Q: The target is a bacterial Bro-N domain-containing protein.

Target sequence: MGYEKEIVLFEIEDKSIALPVSIESDTVWLSANQMSVLFGSDEKTIRKHINNVFSEELIRENNTQKMRVVGVKQPVPFYTSDVIISVGYRVKSKRGVEFRRWANSALKE

Starting minibinder: MDEKIEIYIQLQENLKEQLMIVLKKIPPGSKKYRRIIDLLDVLQYFAQQAFKEYLEEEKKENQ

In silico complex, binder last:
């Protein structure tokens, strides 16, 4: 029988990332560092996009959850899929272009 | 050795786990279900591409 706990992703203590305890999982959660890797943009640029998204489109308190990461003393902010999508539309990298093409295709359906 | 490979592995594992959670929790007929599954799909693809690019960079440094 499978477990419905967040600890399933807790693998490596020095680099493990704990998912939110909440399983209100109608959203994806990513940190700024994770978005940096996925979109191929540096973390500083990603954080700038996130700040702009909250300034222009979304409410920060509804789209941010701080989570504990093993090996990190301070809780790390993770962001909802709405933030991730909005950042993807703003990133100027090669994967940003691919993301927007995917998003435009998905919307036609 | 323990540099960036761990980041790529952990990210891929994180995305897979989030997909499993979604499959258990969100009804398949909801608008959010399709959108979240599609987003996770593209993010998994990006994680694989990021890892591939890392490996290509390592290969160039060894030349």
């Amino acid at each position: 029988m499978g477990y419905e706990k967040e600890i399933v992703l807790f693998e490596i203590e020095d680099k493990s990332i704990a998912l939110p305890v909440s399983i209100e999982s109608d959203t994806v959660w990513l940190s700024a560092n994770q978005m940096s890797v996925l979109f191929g943009s540096d973390e500083k640029t990603i954080r700038k996009h996130i700040n702009n998204v909250f300034s222009e489109e979304l409410i920060r308190e509804n789209n941010t959850q701080k989570m504990r990461v093993v090996g990190v003393k301070q809780p790390v902010p993770f962001y909802t899929s709405d933030v991730i999508i909005s950042v993807g539309y703003r990133v100027k990298s090669k994967r940003g272009v691919e993301f927007r093409r995917w998003a435009n295709s998905a919307l036609k359906e | 050795m323990d540099e960036k490979i761990e980041i790529y592995i952990q990210l891929q594992e994180n995305l897979k786990e989030q997909l499993m959670i979604v499959l258990k929790k969100i009804p398949p007929g909801s608008k959010k279900y399709r959108r979240i599954i599609d987003l996770l799909d593209v993010l998994q693809y990006f994680a694989q591409q990021a890892f591939k690019e890392y490996l290509e960079e390592e290969k160039k440094e060894n030349q």

All structures and changes in binding described here are computed predictions, not measurements.

What does Gln10→Glu/Gln18→Leu/Leu43→Tyr do to the binder?

A: It is expected to be a much weaker binder, with no reliable placement on the target. In the first helix, Gln10 only grazes target Ile17, but Gln18 hydrogen-bonds to the backbone of target Trp29, which a leucine side chain cannot do. In the second, tyrosine may crowd target Val28, Leu30 and Leu38. The starting design remains the template.

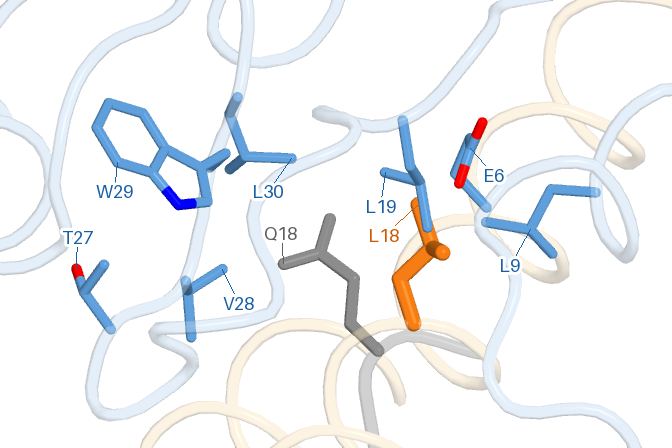
Gln18→Leu, overlaid on the template's pose near target Leu19, Val28 and Trp29, with the old side chain gray, the new one orange and target residues blue. Dashes in these pictures mark polar contacts in a single prediction; the text goes by what most predictions agree on, which may be fewer bonds.

Q: What about Ile5→Thr/Phe46→Leu?

A: A stronger binder is expected, and it becomes the template. Position 5, in the first helix, makes no lasting contact either way. Leu46 keeps phenylalanine's contacts with target Leu38, Arg95 and Phe99, though not Phe39 or Glu98 in this model, and binder Ala50 now meets Arg95. The smaller side chain may let the second helix settle closer, although neither substitution is tested alone.

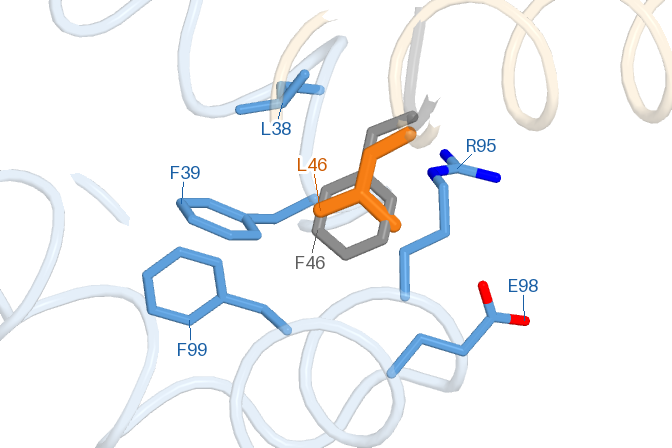
Phe46→Leu with target Leu38, Phe39, Arg95, Glu98 and Phe99.

Q: And Val42→Gly/Tyr45→Thr, in the second helix?

A: This is expected to be a far weaker binder. Val42 rests against target Phe99 and Trp102, whereas glycine hardly reaches Trp102, and binder Leu39 also loses Phe99. Thr45 gives up a faint contact with target Glu98. Glycine probably leaves a gap and loosens the helix, outweighing new contacts along the first helix.

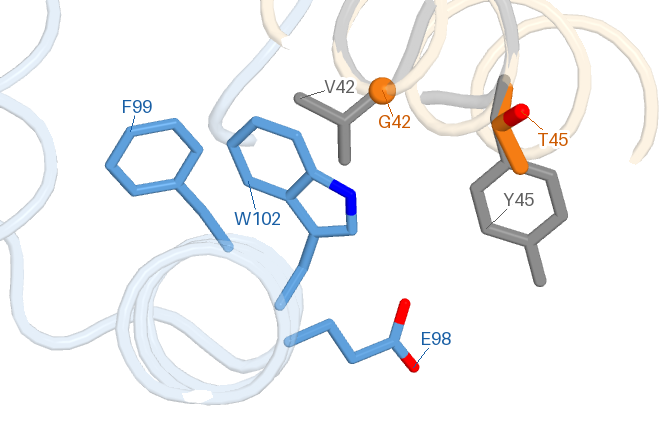
Val42→Gly/Tyr45→Thr with target Glu98, Phe99 and Trp102.

Q: How does Leu11→Ile/Lys32→Arg/Leu39→Ile fare?

A: The expectation is a weaker binder. Ile11 keeps the same partners, and Arg32 preserves the salt bridge to target Asp26. The conspicuous loss is in the second helix, where Leu39 nestles among target Val28, Ser81, Ile85, Phe99 and Trp102, but isoleucine retains only Trp102. Branching nearer the backbone seems to fit this pocket poorly.

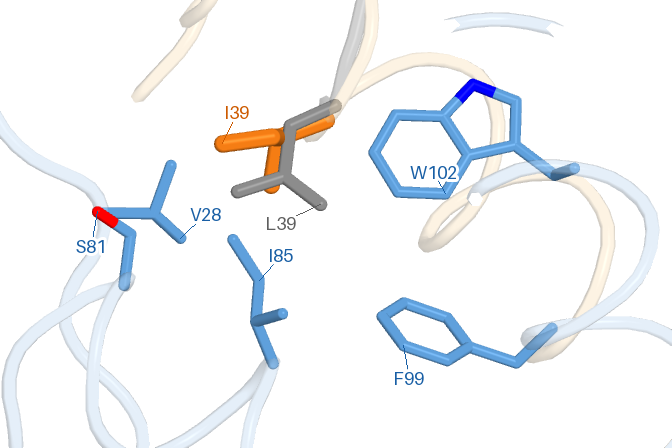
Leu39→Ile with target Val28, Ser81, Ile85, Phe99 and Trp102.

Q: What happens with Ile21→Asn/Ala50→Pro?

A: It is expected to be a much weaker binder, and its position on the target becomes uncertain. Ile21, in the first helix, has no persistent partner in this template, while Ala50 lies against target Arg95. Proline lacks the backbone hydrogen a helix needs, so it plausibly distorts the second helix.

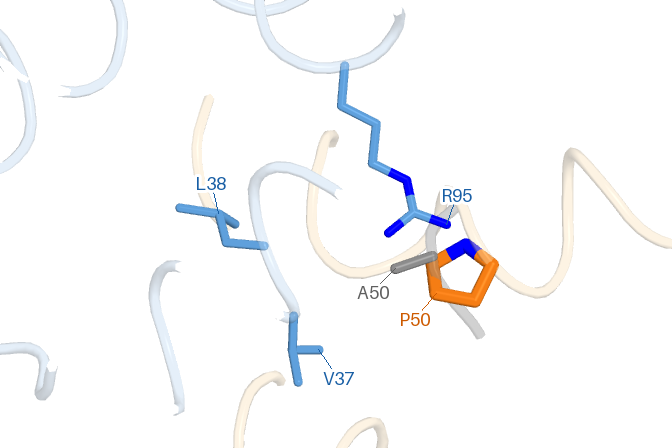
Ala50→Pro with target Val37, Leu38 and Arg95.

Q: And Leu43→Met/Ala50→Glu?

A: A far weaker binder is expected, even though Glu50 forms a salt bridge with target Arg95. Leu43 now touches target Leu38, Ile84 and Phe99, and methionine keeps only Leu38. The binder shifts, and its Leu39 loses target Ser81 and Phe99. An exposed charge pair apparently cannot repay the lost hydrophobic packing.

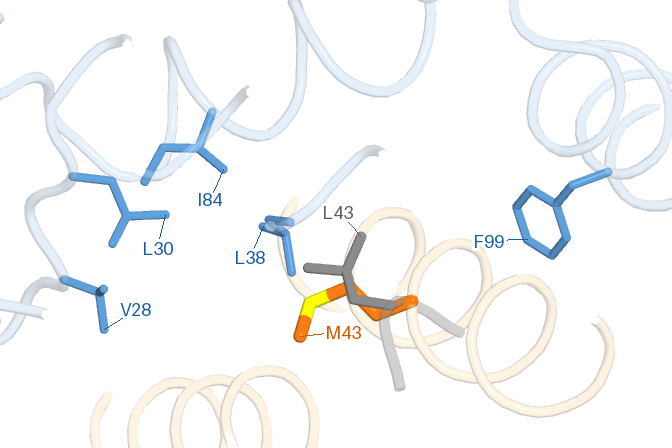
Leu43→Met with target Val28, Leu30, Leu38, Ile84 and Phe99.

Q: What of Leu11→Phe/Leu46→Met/Gln49→Met?

A: The variant is expected to be a much weaker binder. Phe11 adds target Leu30 to its partners and Met46 adds target Phe39, while position 49 stays peripheral. However, the binder moves, and its Leu39 loses target Ile85. The new side chains may gain contacts at the cost of the overall fit.

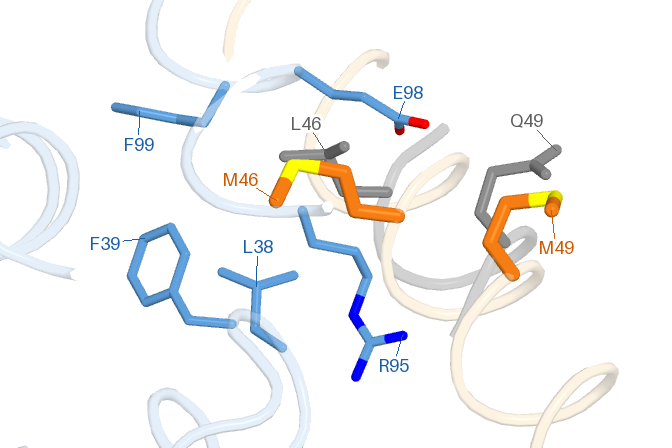
Leu46→Met/Gln49→Met with target Leu38, Phe39, Arg95, Glu98 and Phe99.

Q: What does Ile36→Leu/Asp38→Ser do?

A: It is expected to be a stronger binder, and both substitutions enter the template. Leu36, in the second helix, lies against the target's loop residues Asp26 and Thr27, as isoleucine does. Asp38 only brushes target Trp102, whereas serine hydrogen-bonds to it. That bond may help, as may leucine's greater preference for helices.

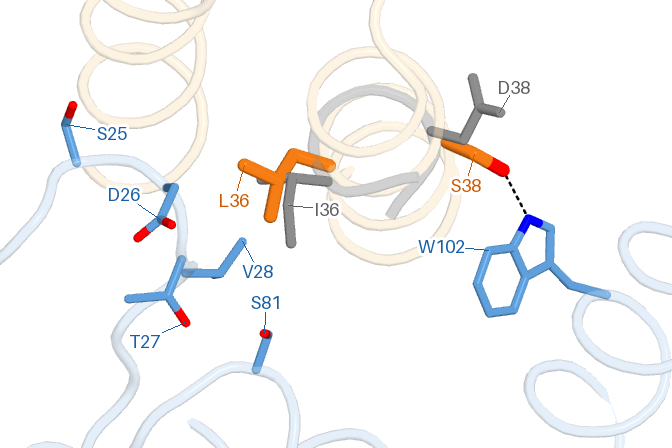
Ile36→Leu/Asp38→Ser with target Asp26, Thr27, Val28, Ser81 and Trp102.

Q: And Asn14→Ser/Glu17→Met/Val42→Ile?

A: The predictions point to a stronger binder, so this becomes the template. In the first helix, Met17 exchanges glutamate's contact with target Ile12 for Phe10 and Leu19, hydrophobic strand residues that suit an uncharged chain. Ser14, like asparagine, touches the target only lightly, and binder Gln18 loses packing against target Trp29. Ile42 keeps target Phe99 and Trp102, perhaps filling the space better. The credit cannot be divided among these substitutions.

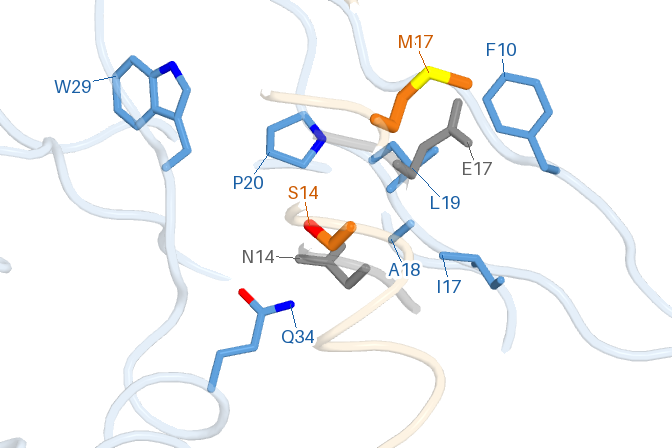
Asn14→Ser/Glu17→Met with target Phe10, Ile17, Leu19, Trp29 and Gln34.

Q: How about Lys24→Arg/Tyr45→Lys?

A: It is expected to be about as strong a binder, and the template stays. Position 24, in the first helix, has no stable partner either way. Lys45 drops tyrosine's glancing contact with target Glu98, and binder Met17 loses target Leu19. Tyr45 thus looks dispensable, which points to glycine as the likelier cause in the Val42→Gly/Tyr45→Thr step.

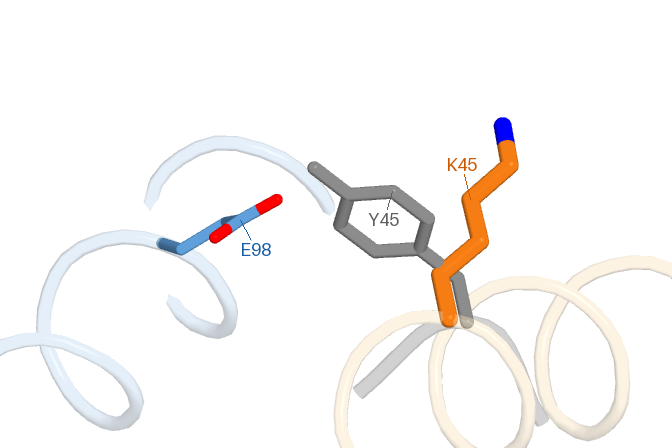
Tyr45→Lys with target Glu98.

Q: What comes of Leu36→Asn/Ser38→Leu/Ala47→Leu, all in the second helix?

A: A weaker binder is expected. Asn36 hydrogen-bonds to target Ser81 and the backbone of Asp26, but binder Leu38 trades serine's bond to target Trp102 for contact with Ala106. Leu47 presses against target Leu38, which alanine only skims. Meanwhile, binder Leu43 loses target Phe99, and Leu46 loses target Leu38 and Glu98 while gaining Phe39. The new contacts seem not to compensate.

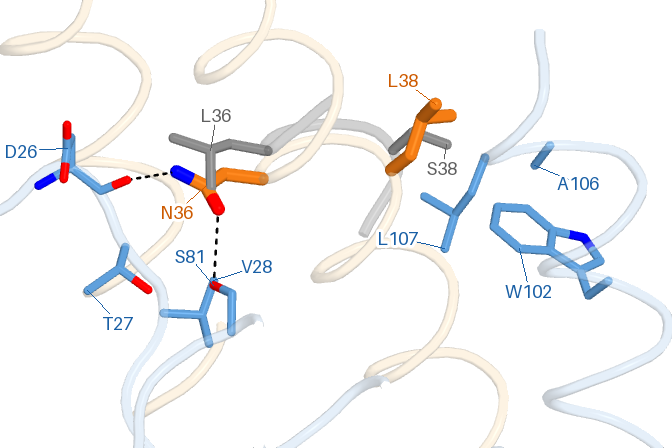
Leu36→Asn/Ser38→Leu with target Asp26, Thr27, Ser81, Trp102 and Ala106.

Q: And Tyr8→Gln/Ala47→Leu?

A: This is expected to be a weaker binder. In the first helix, glutamine gives up most of tyrosine's contact with target Val37. Leu47 again meets target Leu38, and binder Leu43 and Leu46 suffer the same losses as in the previous step. That recurrence suggests a bulky residue 47 displaces its neighbors.

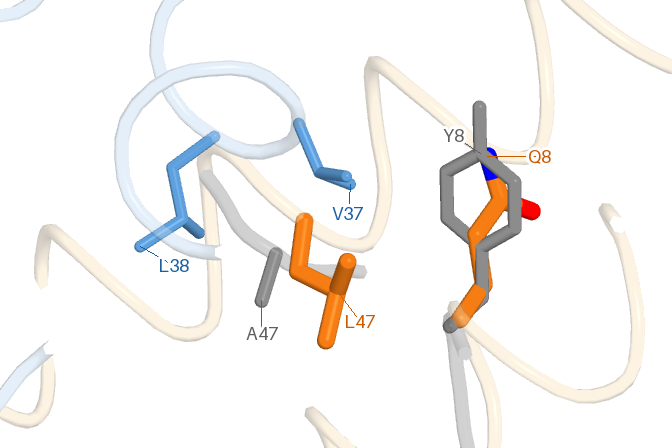
Tyr8→Gln/Ala47→Leu with target Val37 and Leu38.

Q: What does Glu6→Ile/Gln49→Glu change?

A: Neither a stronger nor a weaker binder is expected, so the template is kept. Ile6 abandons the first helix's salt bridge to target Lys15, and Glu49, like glutamine, only skirts target Arg95. The bridge may be too exposed to water to contribute much.

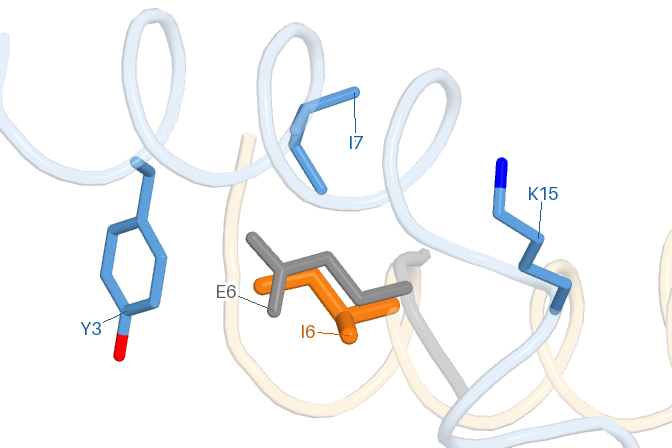
Glu6→Ile with target Tyr3, Ile7 and Lys15.

Q: How does Ser14→Ile/Ala50→Leu turn out?

A: It is expected to be a far weaker binder. Ser14 lightly touches target Ala18, Leu19, Pro20 and Gln34, while isoleucine grazes only Gln34. Leu50 still meets target Arg95, but binder Ser38 loses its hydrogen bond to target Trp102. Extra bulk might disturb the fit, though the contacts do not fully explain so large a drop.

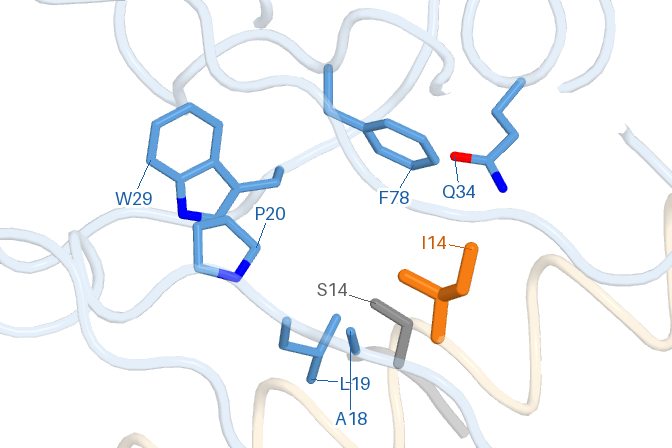
Ser14→Ile with target Ala18, Leu19, Pro20, Trp29 and Gln34.

Q: What about Lys32→Asp/Leu39→Tyr?

A: The expected result is a weaker binder. Asp32, early in the second helix, replaces the salt bridge to target Asp26 with a like charge. Tyr39 keeps leucine's partners and hydrogen-bonds to the backbone of target Ser81, but binder Ile42 loses target Phe99. Charge repulsion, crowding by the ring, or both could be responsible.

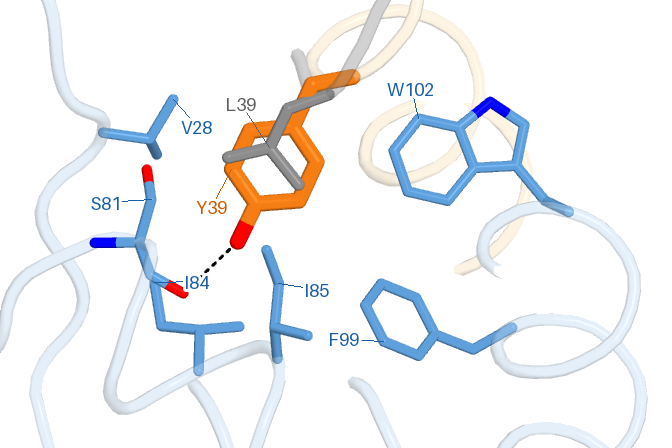
Leu39→Tyr with target Val28, Ser81, Ile85, Phe99 and Trp102.

Q: And Ile26→Val/Leu46→Ala?

A: A much weaker binder is expected. Val26, in the binder's connecting loop, keeps its contact with target Asp26. In this template, Leu46 touches target Leu38, Arg95, Glu98 and Phe99, whereas alanine reaches only Leu38, and binder Ser38 loses its bond to target Trp102. Alanine is probably too small to fill the site.

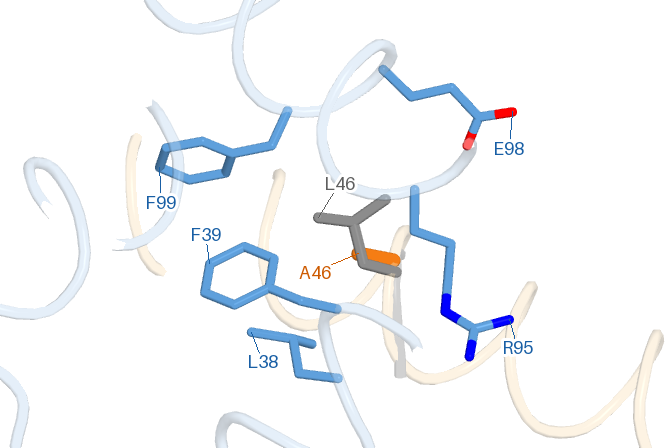
Leu46→Ala with target Leu38, Phe39, Arg95, Glu98 and Phe99.

Q: Which design is best overall?

A: The template carrying Ile5→Thr/Asn14→Ser/Glu17→Met/Ile36→Leu/Asp38→Ser/Val42→Ile/Phe46→Leu is expected to be a far stronger binder than the starting design, and its interface is predicted with confidence.

Final sequence: MDEKTEIYIQLQESLKMQLMIVLKKIPPGSKKYRRLISLLDILQYLAQQAFKEYLEEEKKENQ

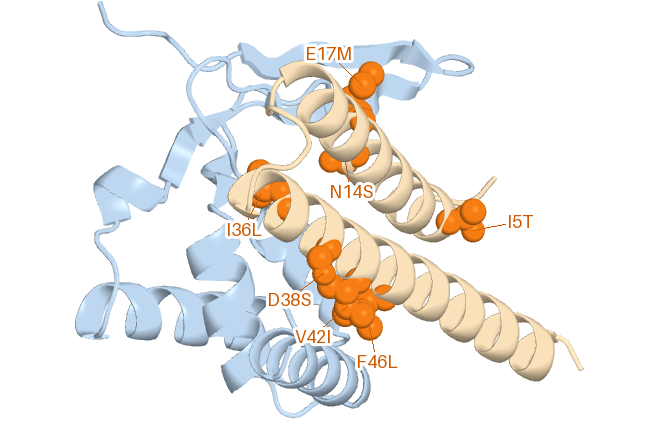
The final complex, with the target pale blue, the binder pale orange and side chains that differ from the start as orange spheres.

Q: What does this target want from a binder?

A: The predictions favor a closely fitted hydrophobic face on the binder's second helix, with leucine at 39, 43 and 46 and isoleucine at 42, covering target Val28, Leu38, Ile85, Phe99 and Trp102. Around it, they favor binder Leu36 against the target's loop, Ser38 bonded to target Trp102, a positive residue 32 facing target Asp26, and alanine at 47 and 50. On the first helix, they favor Tyr8 and Leu11 against target Val37, a small residue 14, Met17 beside target Phe10 and Leu19, and Gln18 bonded to the backbone of target Trp29. Binder positions 6, 24, 45 and 49 appear more tolerant.

Because substitutions come in groups, these preferences are inferences. The predictions argue against glycine or proline in the second helix, against cutting back residue 42 or 46, against bulk at 47 or 50, and against gaining an extra contact at the expense of the central hydrophobic fit.